User: Which surface does this nanobody cover on its target, a PqqD family protein from Methanothrix?

Target: MDTKETIHKCSNIKRRDTGSHLILFSLDTGMLLEFNFTAKFIWDICDGRTVEDIQALYAQEFEIGMDDAKSDVEDIIQILKTKGYVS

Starting nanobody: QVQLQESGGGLVQAGGSLRLSCAVSGISVRRLVTYWYRQAPGKQRELVAIIYPKGNTEYADSAKGRFTISRDNTKNTVYLQMDNLKPEDTAVYYCNAEHLIDSYWGQGTQVTVSS

Model: It covers the target's stretch from F35 to A39, the nearby H21, and an acidic, largely helical face including E61, D68 and D72. Numbering is sequential along each chain. All structures and outcomes here are computed predictions, not assay results.

User: What does the replacement S103→H in the binder's CDR3 do?

Model: Predicted binding is improved, so this variant becomes the reference. Serine has no steady contact, while histidine only brushes the target's E34, and binder P53 loses target F62. These contacts hardly explain the gain.

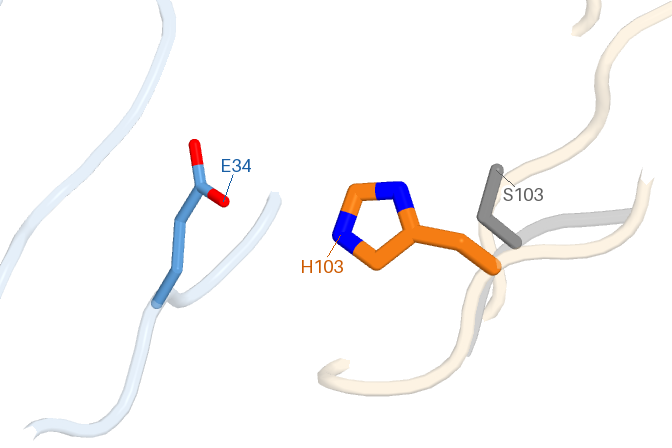
S103→H near target E34, with the old side chain gray, the new one orange and target residues blue. The close-ups each come from a single predicted structure, whose polar contacts are dashed; the text follows the consensus of the predictions, so the two can differ.

User: And R31→Y in CDR1?

Model: It scores far below the reference. Arginine forms salt bridges with the target's D68 and D72, whereas the tyrosine variant cannot be placed reliably. The acidic patch probably needs that positive charge.

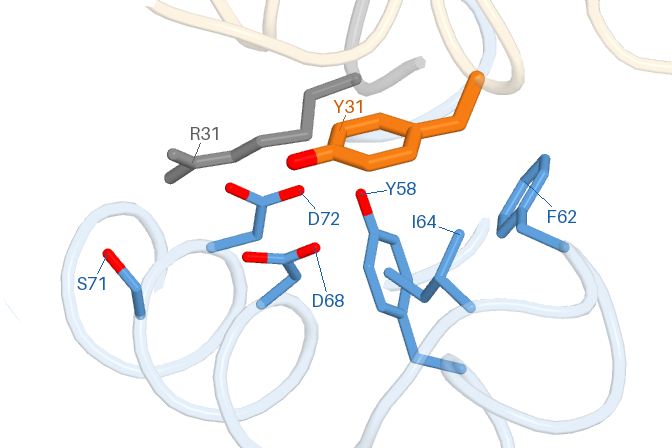
R31→Y beside target D68 and D72.

User: What about I101→R/D102→Y in CDR3?

Model: The pair scores above the reference and is carried forward. Arginine keeps isoleucine's contacts with target F35 and I79, gives up I76 and adds a salt bridge to D75. Tyrosine rests against D75 and hydrogen-bonds to it, where aspartate had no steady partner. A more positive loop plausibly suits this acidic helix, though neither replacement can be credited alone.

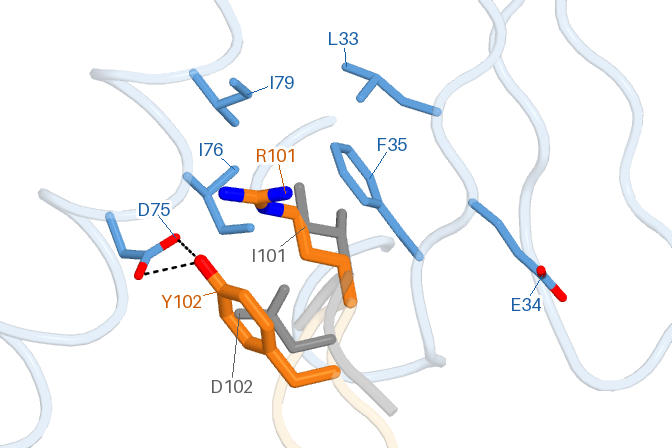
I101→R/D102→Y with target F35, D75 and I79.

User: How does L100→V/R101→L fare?

Model: Predicted binding is greatly reduced, and no trustworthy complex emerges. In the reference, leucine nestles against the target's A39, D72, D75 and I76, with a backbone hydrogen bond to N36. Valine is shorter, and leucine at 101 cannot pair with D75; either could be responsible.

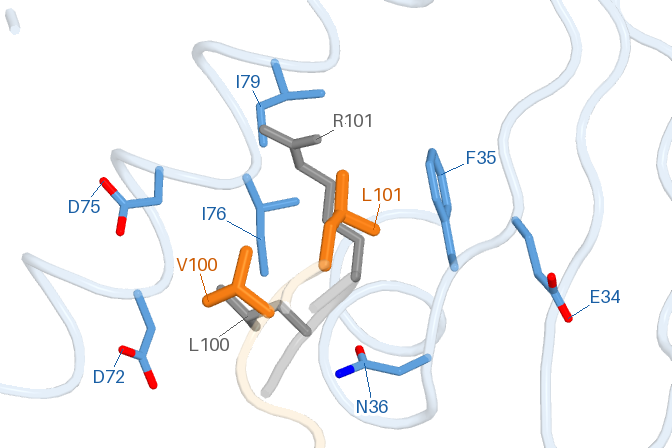
L100→V/R101→L with target F35, N36 and D75.

User: And L100→T alone?

Model: This scores far below the reference, again with an uncertain binding position. Threonine is short, polar and branched near the backbone, so it probably cannot fill leucine's space between target A39 and I76.

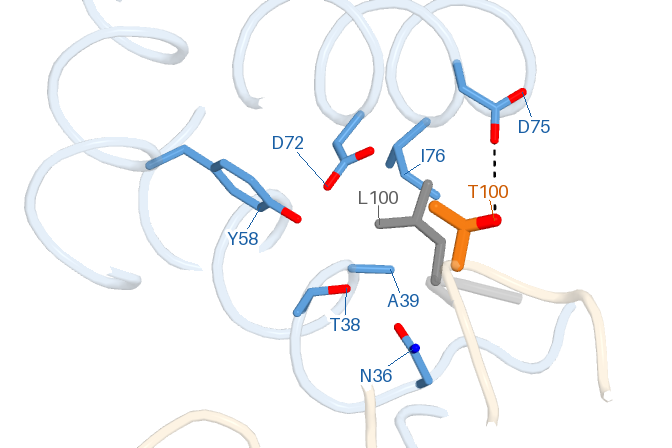
L100→T near target A39 and I76.

User: What happens with V33→T/L100→F?

Model: Predicted binding is sharply reduced, with no dependable placement. Threonine puts a hydroxyl where CDR1's valine meets target F37, and phenylalanine brings a bulky ring to leucine's site. This variant cannot separate their effects.

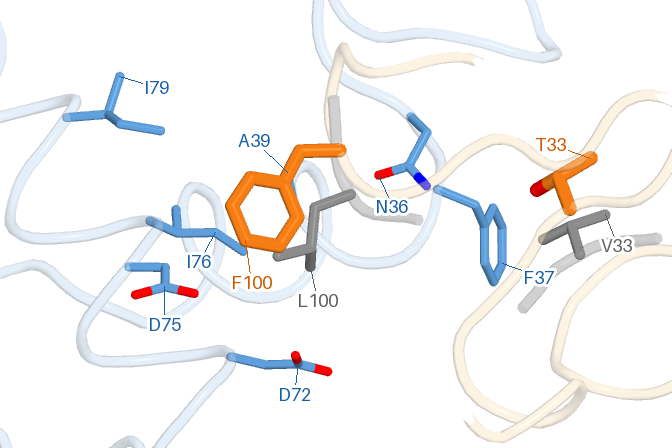
V33→T/L100→F with target F37, A39 and I76.

User: What about V33→D?

Model: It scores far above the reference and takes its place. Valine simply leans on target F37. Aspartate keeps that contact and hydrogen-bonds to N36 and the backbone of F37, suggesting that this spot rewards a hydrogen-bond acceptor. Binder R30 also trades its bond to target E63's backbone for a salt bridge with that residue, and gains contact with I64.

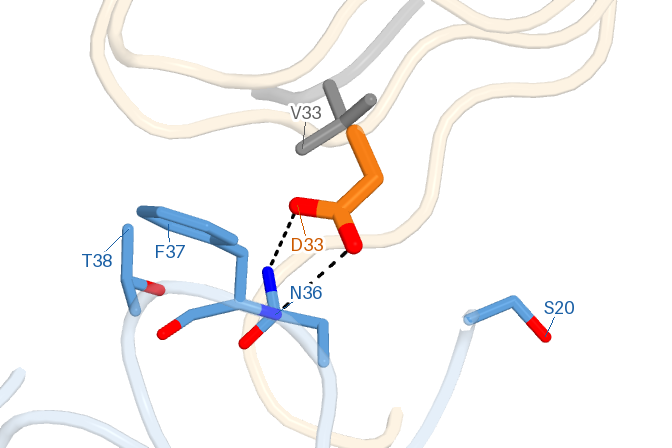
V33→D beside target N36 and F37.

User: How does R31→E compare?

Model: Predicted binding is greatly reduced, and the model cannot settle on an arrangement. Glutamate puts a negative charge where arginine pairs with target D68 and D72, so repulsion is likely.

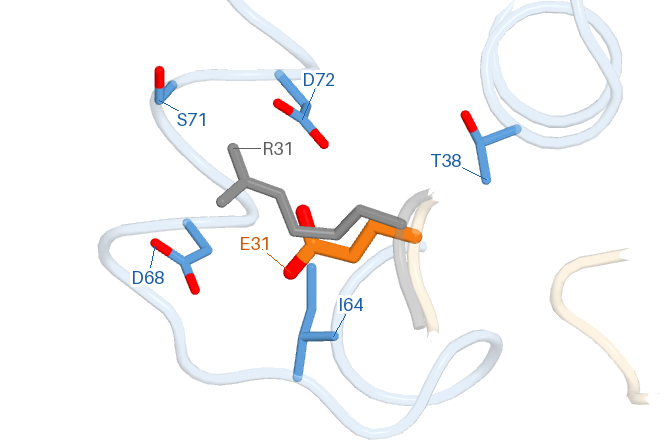
R31→E near target D68 and D72, with the variant overlaid on the earlier design's pose.

User: And R31→F/Y35→H, both in CDR1?

Model: The variant falls far below the reference and has no reliable position on the target. Binder Y35 only grazes target S20 and H21, while phenylalanine cannot make arginine's salt bridges. Losing the charge fits the other replacements at 31, but histidine may contribute too.

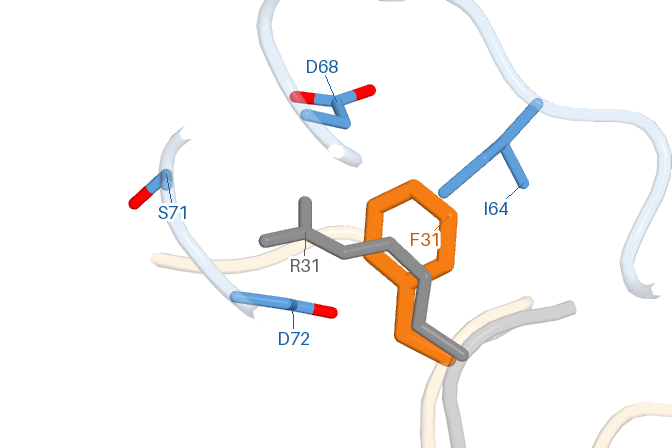
R31→F beside target I64, D68 and D72.

User: What does P53→I do in CDR2?

Model: Predicted binding is much reduced. Proline sits against the target's F37, T38 and F62. Isoleucine misses F37, and binder R30 loses its hold on E63 and I64. Proline's compact, rigid ring may help position the neighboring loops.

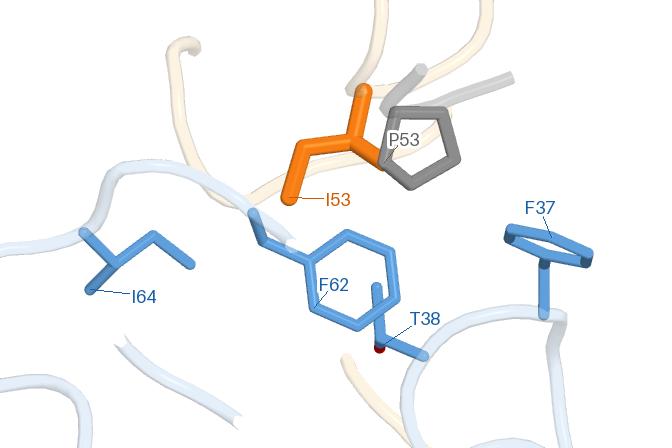
P53→I with target F37, T38 and F62.

User: And I50→H, also in CDR2?

Model: Predicted binding is essentially unchanged, and the reference stays. Either side chain just skims target S20, so the position seems peripheral, although binder D33 packs less against N36 and F37.

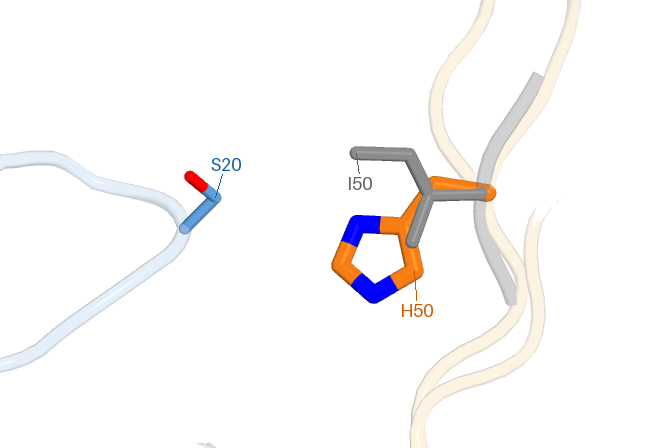
I50→H near target S20.

User: What about R30→Y in CDR1?

Model: It scores far below the reference. Tyrosine still touches target I64 and adds a hydrogen bond to D68, but the salt bridge to E63 disappears. Binder D33, P53 and E98 also shed contacts, suggesting that arginine steadies more than its own site.

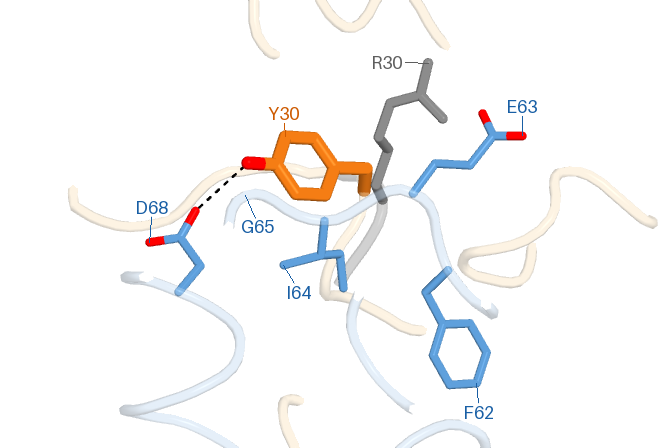
R30→Y with target E63, I64 and D68.

User: How does L100→F fare by itself?

Model: Predicted binding is strongly reduced. Phenylalanine retains the backbone bonds to target N36 and most of leucine's contacts, but not D75. Binder H99 loses its packing against D72, and R101 against F35 and I79. The larger ring may push its neighbors out of place.

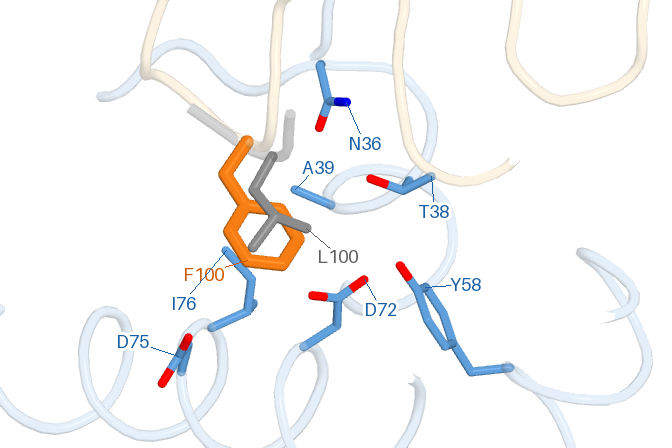
L100→F among target N36, A39, D72 and I76.

User: And D33→N/E98→D, in CDR1 and CDR3?

Model: The pair scores about level with the reference and is not kept. Asparagine preserves the hydrogen bond to target F37's backbone and exchanges the one to N36 for another to S20's backbone. Aspartate at 98 still bonds to H21 and, through its backbone, to N36. A negative charge at 33 thus seems dispensable, at least in this pairing.

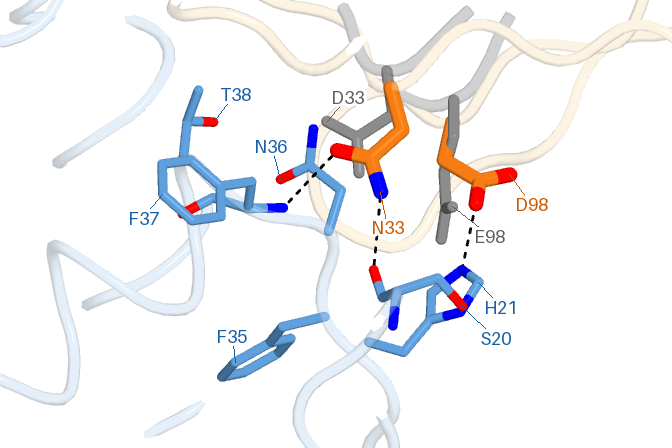
D33→N/E98→D with target S20, H21, N36 and F37.

User: What about N56→W/H99→K, in CDR2 and CDR3?

Model: Predicted binding is reduced. Tryptophan lies against target F37, which asparagine only brushes, but lysine scarcely reaches D72, losing histidine's hydrogen bond and close contact. That loss may outweigh the added packing, though the effects are not separated.

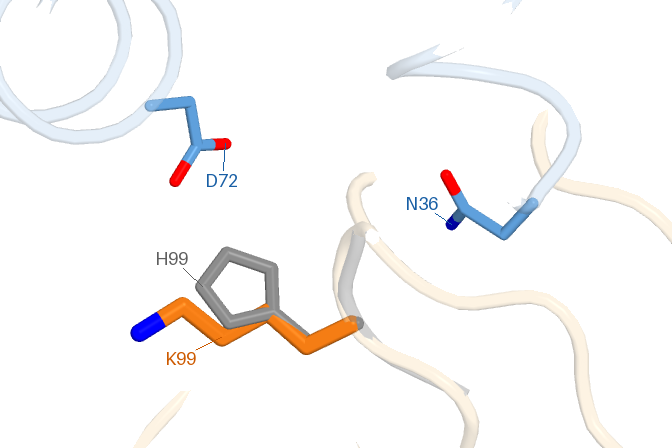
H99→K near target N36 and D72.

User: And P53→S?

Model: It scores below the reference. Serine makes only faint contact with target T38 and F62 and leaves F37, while binder R30 and D33 lose packing. As with isoleucine, the absence of proline's shape seems to unsettle CDR1.

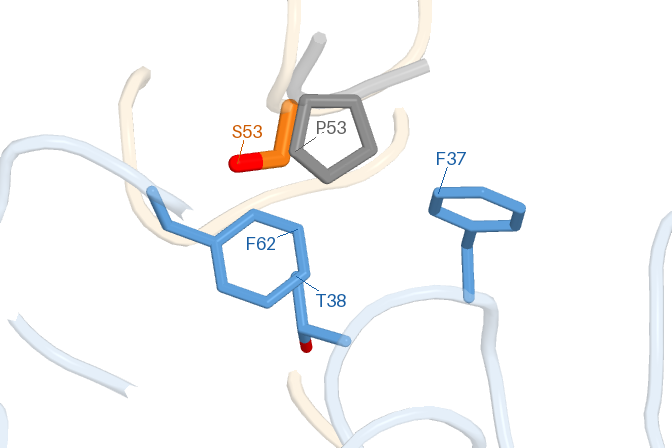
P53→S with target F37, T38 and F62.

User: What does E98→Y do?

Model: Predicted binding is about unchanged, so the reference stands. Tyrosine loses glutamate's hydrogen bond to target H21 but gains one to E34's backbone, along with contact with F35. The binder's backbone bond to N36 persists, which may explain the tolerance.

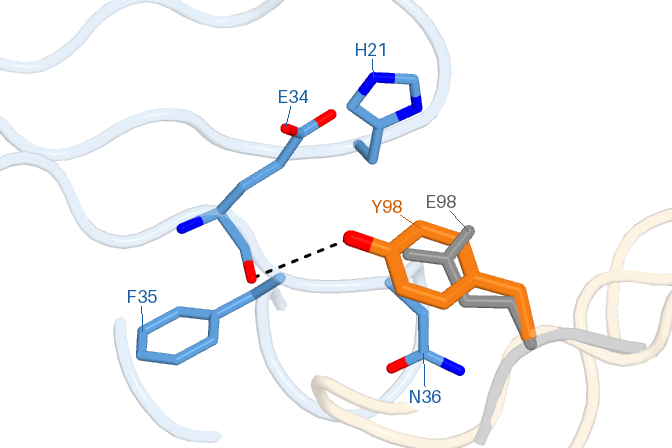
E98→Y with target H21, E34, F35 and N36.

User: Which design comes out best overall?

Model: The one carrying V33→D/I101→R/D102→Y/S103→H. It scores far above the starting nanobody, with a confidently predicted interface.

Final sequence: QVQLQESGGGLVQAGGSLRLSCAVSGISVRRLDTYWYRQAPGKQRELVAIIYPKGNTEYADSAKGRFTISRDNTKNTVYLQMDNLKPEDTAVYYCNAEHLRYHYWGQGTQVTVSS

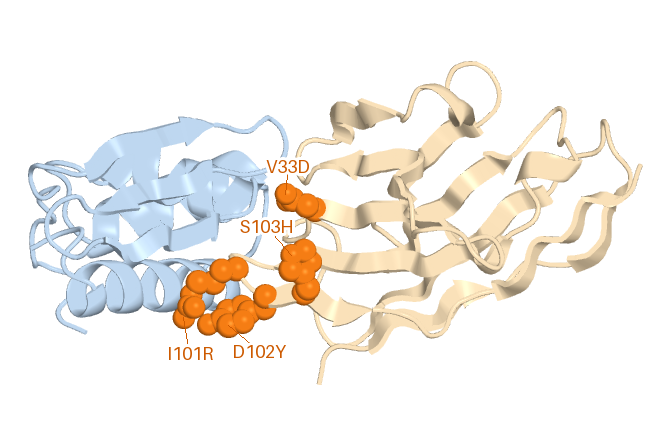
The final complex, with the target pale blue, the binder pale orange and side chains that differ from the start as orange spheres.

User: What does this target want from a binder?

Model: The predictions favor arginines at binder positions 30 and 31, facing the target's E63, D68 and D72, and leucine at 100, fitted between A39 and I76 with its backbone bonded to N36. They favor a small hydrogen-bonding side chain such as aspartate at 33, beside N36 and F37, and proline at 53, against F37, T38 and F62. Binder H99 at D72 looks worth keeping, as does the R101/Y102 pair near F35, I79 and D75. Binder Y52 and K54 also meet F37 and E61, respectively, but are never varied.

Positions 50 and 98 appear more forgiving. The predictions argue against giving up either CDR1 arginine, replacing P53, or putting a short polar or bulky aromatic side chain at 100.